Nanobody design against a Luteimonas DUF2188 protein

A tryptophan juts from a strand of the target, a DUF2188 domain-containing protein from Luteimonas, offering a nanobody a broad ring to lean on. All structures and binding effects here are computed and would need confirming by experiment.

Target sequence, possibly one domain of the protein: MTQGTTHIEVWPDGEGGWTVTRDRIVDGCFNEMMAANDYASACARRAQRAGLVVTLRTLRWEPSPSAAA

Starting nanobody: QVQLVESGGGSVQAGGSLRLSCAASGNTSNIEIVGWFRQAPGKEREGVAALSTAFEITYYADSVKGRFTVSLDNAKNTVYLQMNSLKPEDTALYYCAALLESPRDGIVSLRDADYWGQGTQVTVSA

Computed backbone of the complex, before any changes:
Amino acid sequence: MTQGTTHIEVWPDGEGGWTVTRDRIVDGCFNEMMAANDYASACARRAQRAGLVVTLRTLRWEPSPSAAA
Amino acid sequence: QVQLVESGGGSVQAGGSLRLSCAASGNTSNIEIVGWFRQAPGKEREGVAALSTAFEITYYADSVKGRFTVSLDNAKNTVYLQMNSLKPEDTALYYCAALLESPRDGIVSLRDADYWGQGTQVTVSA
């Protein structure tokens, strides 16, 4: 009767790559955001099937404003 | 609710150093990222540095890498920005921002942080 939670996040690593964490532990590293997002989504779906409450977030670090070309 | 209070701003000559502080109070346990932004006259606000509180992973704008260091003192709920080798182009109003853990899914940018301080002025003279 205990319902657990899990937090899955996709983080930029500051060097052009992407990191996936689960419950504050690194779970995967990727060169492309789409690969990291696909991996994180799969983890979230499996956790939901296991009865966990899931938070899935993608964080962006954008220090410079986007400029129109 | 979270309150952010910046301090440590001031005037300094080029090549000098300053340390900014961002003290957080209130329900700080849900803070995931604390970041520093700045806005110079005639420019749009830009991100300077940020820190993930859970992993202590740091992010820096290219313009400040090697000169600025962000750090966390958990005992005081305070994030610092150590600014070395300051240049006149670092002149700006510096803001502290905090992004909380969210129960909703989505894409989140630090630019849309949940809480913002009032800012502290940094002025670097040539």

Numbering is sequential along each chain, with no antibody scheme. That tryptophan, target Trp11, meets nanobody Ile33 in CDR1 and Ser52 and Phe55 in CDR2, while CDR3 pairs backbone to backbone with the target strand from Leu56 to Arg60. Each variant changes the working design, the best nanobody so far.

The first variant is Glu32→Asp + Glu101→Arg. These glutamates, in CDR1 and CDR3, form salt bridges with target Arg57 and Arg24 respectively. The change seems to do little to predicted binding and is not kept. Arg101 faces a like charge, but Asp32 bridges both target arginines, which may compensate.

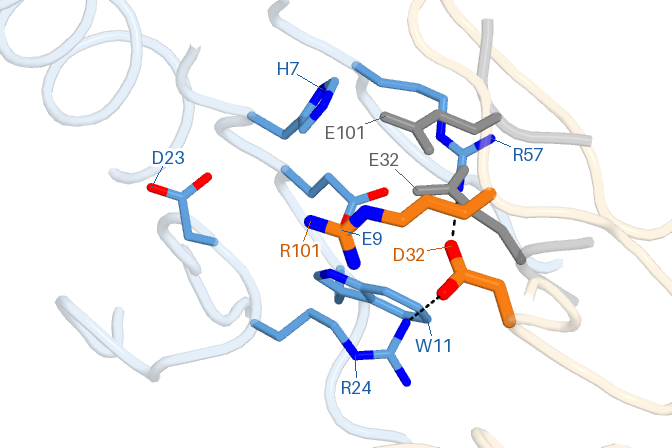
Glu32→Asp + Glu101→Arg near target Arg24 and Arg57, with old side chains gray, new ones orange and target residues blue. Dashes in these pictures mark polar contacts in a single prediction; the text follows the consensus of the predictions, so the two can differ.

Glu32→Ala + Leu99→Asn replaces the acid paired with target Arg57 and a CDR3 leucine grazing target Arg57 and Leu59. For predicted binding, the pair is detrimental and is dropped. No reliable pose emerges, though losing the salt bridge is a plausible cost.

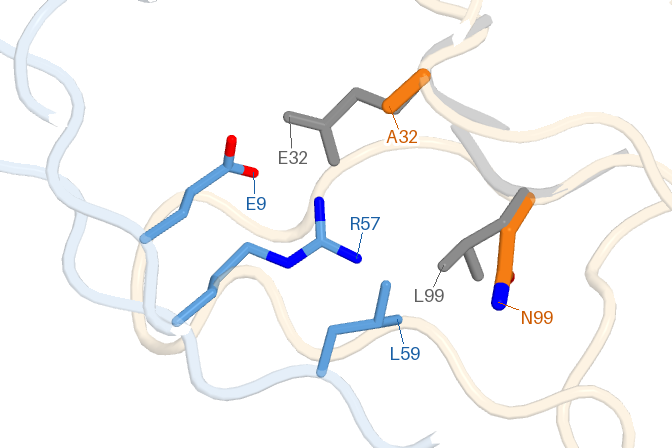
Glu32→Ala + Leu99→Asn overlaid on the earlier pose, near target Glu9, Arg57 and Leu59.

In Tyr59→Glu + Asp105→Ser, the CDR2 tyrosine hydrogen-bonds to the backbone of target Pro12 and rests against target Gly14 and Trp61, while the CDR3 aspartate bonds to target Leu56's backbone. For this variant, predicted binding strength roughly persists, and the working design stays. The pose is too uncertain to explain why.

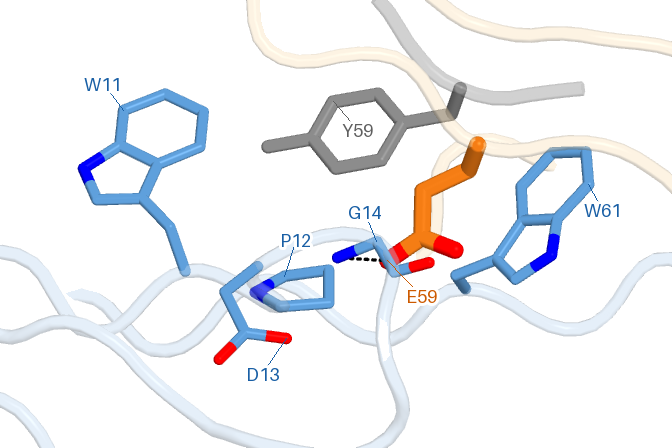
Tyr59→Glu near target Pro12, Gly14 and Trp61.

Tyr59→Ile + Asp105→Asn + Val108→Ile + Ser109→Pro alters those same residues, plus Val108, backbone-paired with target Thr58 and Arg60, and Ser109, which brushes target Arg60 and Glu62. The prediction: a worse binder, not kept. Its placement is unclear, but proline may distort the end of the paired strand.

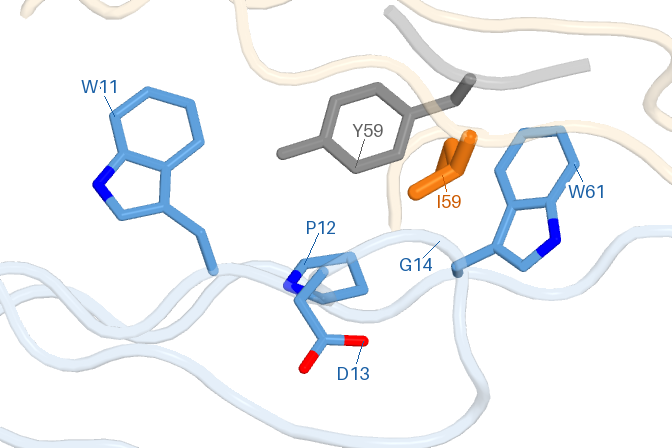
Tyr59→Ile near target Pro12, Gly14 and Trp61.

Phe55→Gln + Gly106→Lys + Ile107→Pro replaces a ring lying against target Trp11, Thr21 and Arg24, a glycine backbone-paired with target Leu56 and Thr58, and an isoleucine touching target Arg60. The change seems to hurt computed binding and is discarded. No dependable pose results; lost aromatic packing or disrupted strand pairing could be responsible.

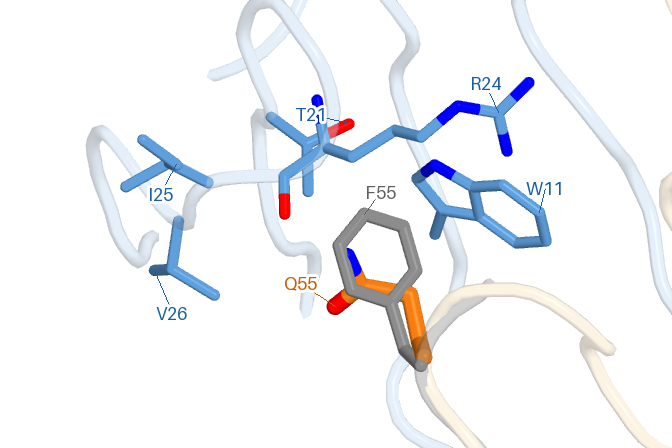
Phe55→Gln overlaid on the earlier pose, near target Trp11, Thr21 and Arg24.

Next is Tyr59→His + Leu100→Trp + Ser102→Ile + Leu110→Tyr. Tyr59 and Leu110 both touch target Trp61, while Ser102 and the backbone of Leu100 meet target Arg57. For modelled binding, the set is detrimental and is dropped. The complex is poorly defined, perhaps because the larger CDR3 side chains crowd it.

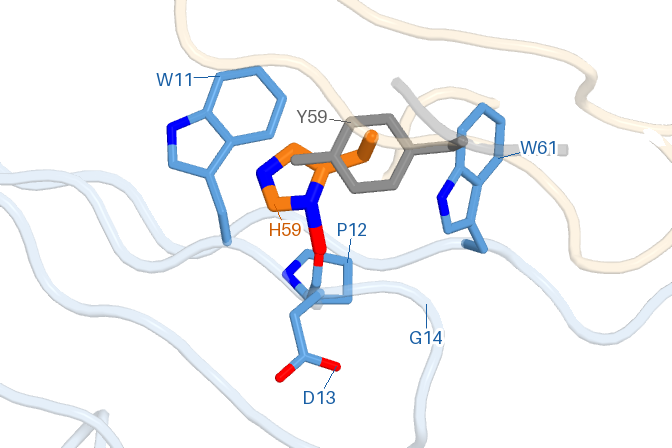
Tyr59→His near target Pro12, Gly14 and Trp61.

In Ile57→Asp + Pro103→Tyr + Asp105→Ser + Ile107→Val, CDR2's Ile57 has no steady contact, Pro103 grazes target Thr55, Asp105 bonds to target Leu56, and Ile107 touches target Arg60. For this variant, predicted binding strength grows, and it becomes the working design. Asp57 reaches target Asp13, while Tyr103 and the backbone of Ser102 engage target His7. Ser105 and Val107 preserve their predecessors' contacts, though Phe55 leaves target Arg24. The wider footprint may explain the gain, but no single change can be credited.

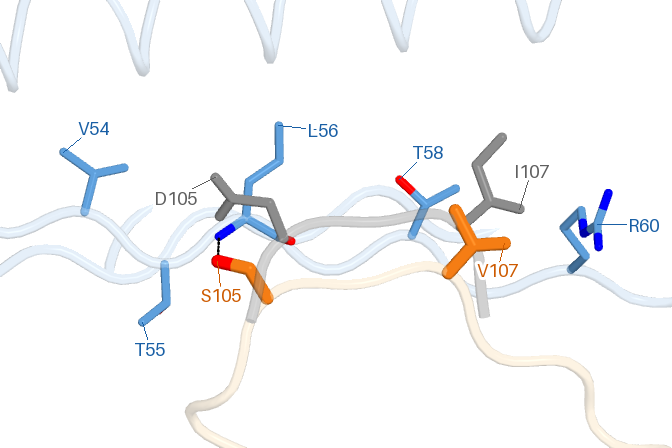
Asp105→Ser + Ile107→Val near target Leu56, Thr58 and Arg60.

Ser102→Asn + Arg104→His replaces the serine contacting target His7 and Arg57 and an arginine that only skims target Arg57. The prediction: a far worse binder, not kept. No trustworthy pose is found; position 102 may have little room for a larger side chain.

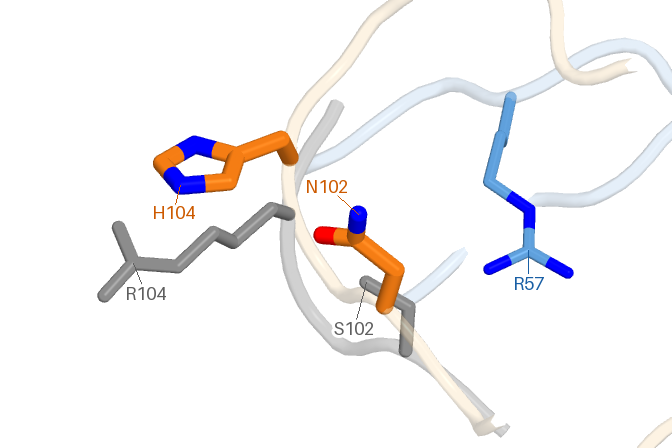
Ser102→Asn + Arg104→His near target Arg57.

Asn30→Ser + Ala54→Leu + Glu101→Arg alters CDR1 and CDR2 residues that currently lack steady contacts, plus the glutamate bridging target Arg24. The change seems to help predicted binding greatly and is carried forward. Leu54 lies against target Trp11 and Arg24, and Arg101 touches that arginine despite their like charges. Ser30 still has no steady partner. Phe55 gains target Thr19 and Ser109 gains target Arg60, while Val108 and Leu110 lose target Leu59 and Trp61 respectively. Added nonpolar cover on the target's Trp11 is a plausible reason, though leucine is not tested alone.

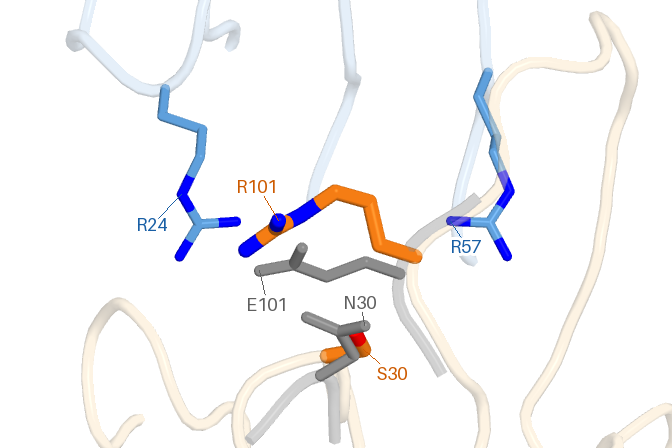
Glu101→Arg + Asn30→Ser, shown with target Arg24 and Arg57.

In Glu32→His + Val108→Gln + Ser109→Asn + Arg111→Asn, the glutamate meets target Arg57 and Trp11, the valine pairs with the target strand, the serine touches target Arg60, and the arginine bonds to target Pro63's backbone. For predicted binding, the set is strongly detrimental and is dropped. The pose is unresolved; removing the salt bridge and a strand-favoring valine could both matter.

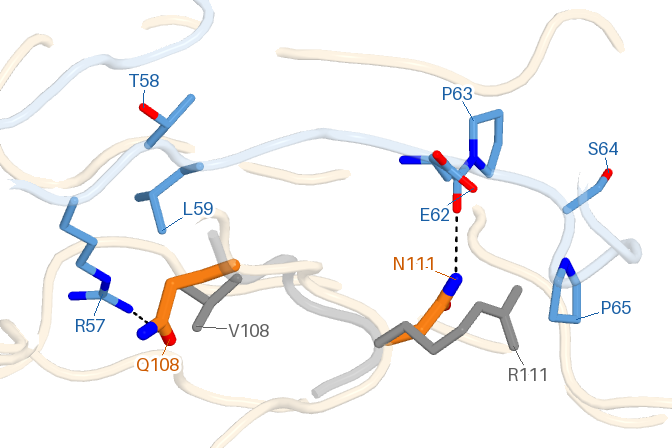
Val108→Gln + Arg111→Asn near target Arg57, Thr58 and Pro63.

Ser52→Glu + Ser105→Asp puts acids in place of serines contacting target Trp11 and Leu56 respectively. For this variant, expected binding strength shrinks sharply, so the working design stays. There is no reliable structure, but a long, charged side chain may fit poorly against the tryptophan.

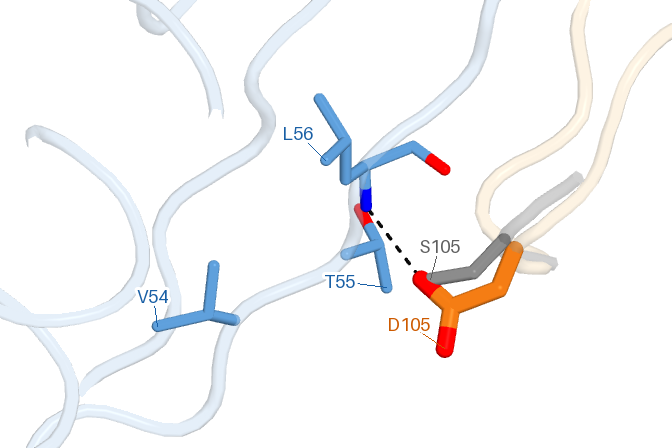
Ser105→Asp near target Val54, Thr55 and Leu56.

Asp57→Ile + Arg104→Ser replaces the aspartate beside target Asp13 and the arginine grazing target Thr55 and Arg57. The prediction: a much worse binder, discarded. Both new residues keep those contacts, but Ser52 and Leu54 lose target Trp11, and Phe55 trades target Thr19 for Arg24. CDR2 may have shifted, at a cost that new CDR1 contacts do not repay.

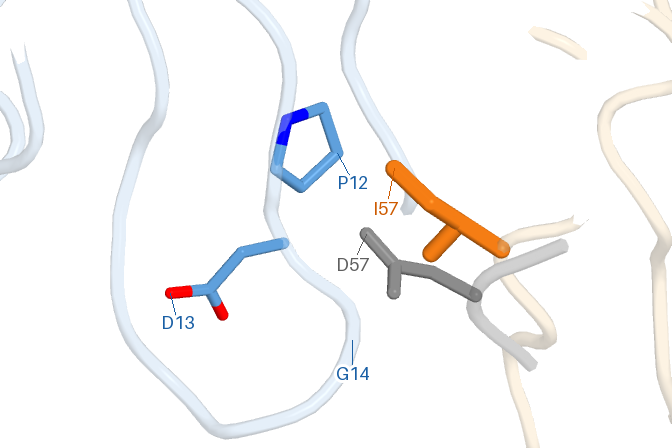
Asp57→Ile near target Pro12, Asp13 and Gly14.

In Leu54→Glu + Ser109→Glu, the leucine covers target Trp11 and Arg24, and the serine touches target Arg60. The change seems to hurt modelled binding badly and is not kept. Glu54 forms a salt bridge with target Arg24, but neither it nor Ser52 holds target Trp11, and Glu109 scarcely reaches target Arg60. Nonpolar packing appears worth more here than charge pairing.

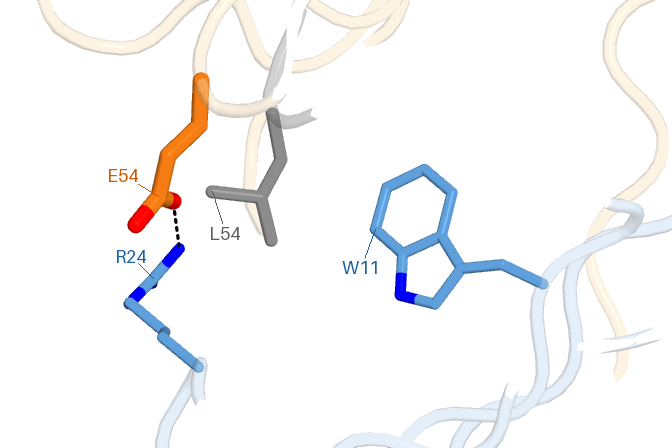
Leu54→Glu near target Trp11 and Arg24.

Glu32→Met + Tyr59→Ile + Arg101→Tyr + Ser102→Gly alters residues whose target partners include Arg57, Pro12, Arg24 and His7, in that order. For computed binding, the combination is severely detrimental and is dropped. Without a settled pose, the missing salt bridge and tyrosine hydrogen bond are only suspects.

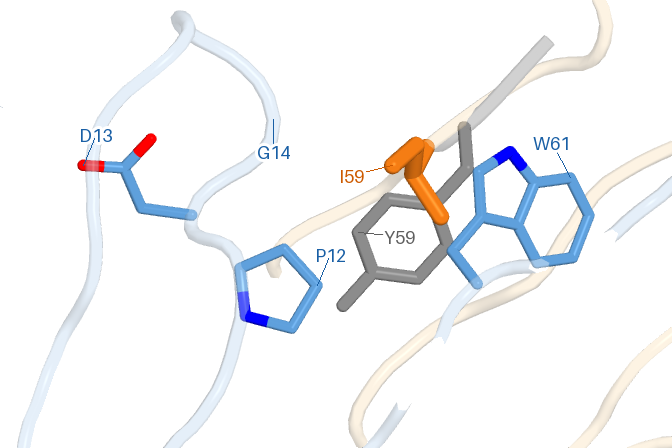
Tyr59→Ile near target Pro12, Asp13, Gly14 and Trp61.

Arg101→Glu + Ser105→Asp restores two starting acids where arginine touches target Arg24 and serine bonds to target Leu56. For this variant, predicted binding strength shrinks greatly, and neither is kept. Glu101 regains its salt bridge and Asp105 keeps the hydrogen bond, so local contacts do not explain the result. Ser52 and Phe55 lose target Trp11 and Thr19 respectively, suggesting a wider shift.

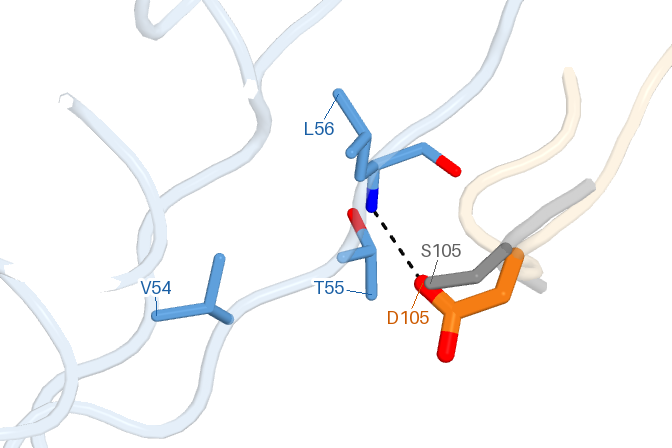
Ser105→Asp near target Val54, Thr55 and Leu56.

In Ile33→Thr + Thr53→Ile + Arg104→Thr, Ile33 rests on target Leu59, CDR2's Thr53 has no steady partner, and Arg104 skims target Thr55 and Arg57. The prediction: a far worse binder, discarded. Thr33 only brushes target Trp11 and Leu59, Ile53 finds no lasting contact, and Thr104 stays peripheral. Ser52 and Asp57 lose target Trp11 and Asp13 respectively, so the changes at 33 or 53 may unsettle CDR2.

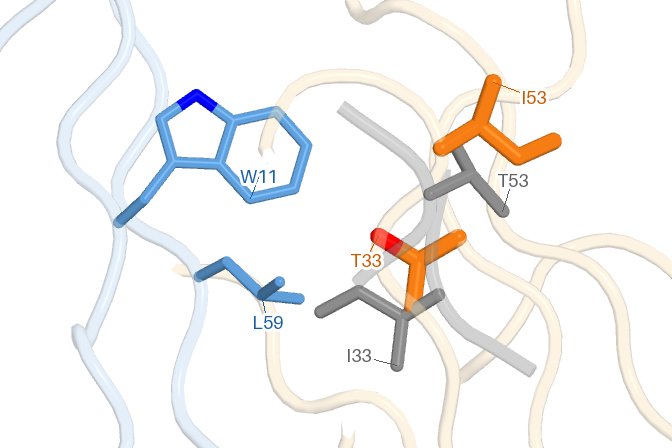
Ile33→Thr + Thr53→Ile, shown with target Trp11 and Leu59.

Arg104→Thr + Ala113→Ser replaces that same lightly engaged arginine and a CDR3 alanine with no steady target contact. The change seems to help predicted binding and is carried forward. Thr104 still only grazes target Thr55 and Arg57, Ser113 gains no partner, and nanobody Asp112 approaches the like charge of target Glu62. These contacts do not explain the gain.

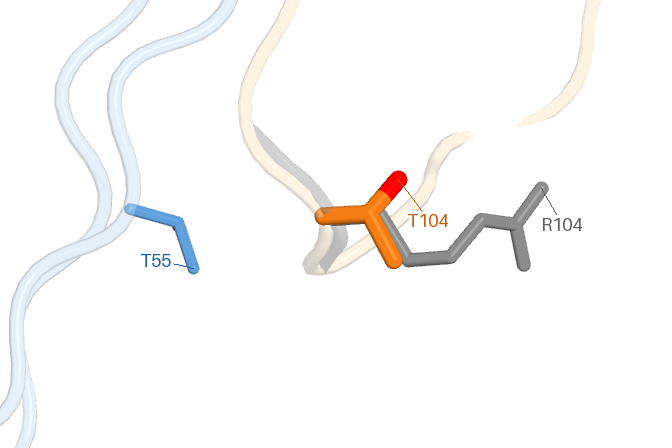
Arg104→Thr near target Thr55.

In Glu32→Asp + Arg101→Lys + Val107→Ala + Arg111→Glu, Glu32 meets target Arg57 and Trp11, Arg101 touches target Arg24, Val107 rests on target Thr58 and Arg60, and Arg111 bonds to the backbone of target Glu62 and Pro63. For predicted binding, the set is strongly detrimental and is dropped. Asp32 bridges target Arg24 and Arg57, but it and Leu54 lose target Trp11, and the other new side chains hardly reach the target. Lost packing and hydrogen bonds probably outweigh the extra salt bridge.

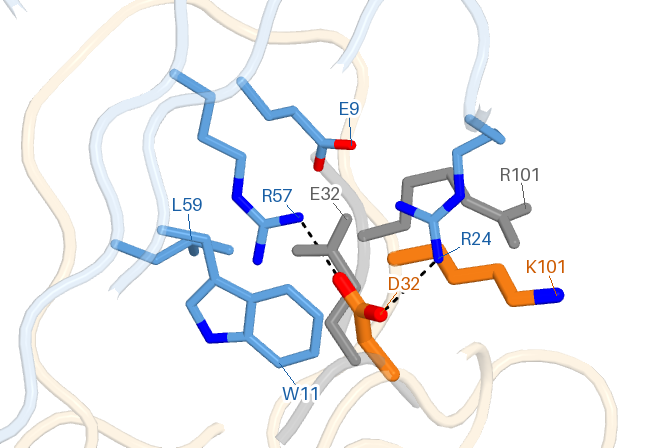
Glu32→Asp + Arg101→Lys near target Trp11, Arg24 and Arg57.

The best design, predicted to bind far better than the start through a confidently modelled interface, carries Asn30→Ser + Ala54→Leu + Ile57→Asp + Glu101→Arg + Pro103→Tyr + Arg104→Thr + Asp105→Ser + Ile107→Val + Ala113→Ser.

Final nanobody: QVQLVESGGGSVQAGGSLRLSCAASGNTSSIEIVGWFRQAPGKEREGVAALSTLFEDTYYADSVKGRFTVSLDNAKNTVYLQMNSLKPEDTALYYCAALLRSYTSGVVSLRDSDYWGQGTQVTVSA

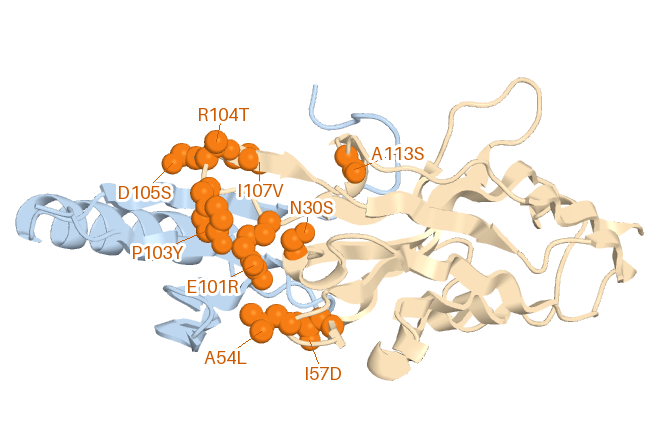
The final complex, target pale blue and nanobody pale orange, with side chains that differ from the start as orange spheres.

Because every variant combines changes, preferences at single positions are inferences. The predictions favor close, uncharged cover on target Trp11 from nanobody Leu54, Phe55 and a small Ser52, with nonpolar Ile33 on target Leu59. They also favor an intact CDR3 strand, with Gly106, Val107 and Val108 running along target Leu56 to Arg60. Around this core, they favor a nanobody acid at 32 for target Arg57, Asp57 beside target Asp13, aromatic Tyr103 on target His7, and Arg111 hydrogen-bonding to the target backbone at Glu62 and Pro63. Small polar residues suit nanobody positions 102, 104 and 105, while the need for Tyr59 is less certain.

The predictions argue against proline in or beside the paired strand, extra bulk at nanobody position 102, and acids at 52, 54, 101 or 105 of the final design. A new salt bridge to target Arg24 is a poor guide: every variant that gains one while giving up CDR2 contact with target Trp11 is predicted to bind far worse.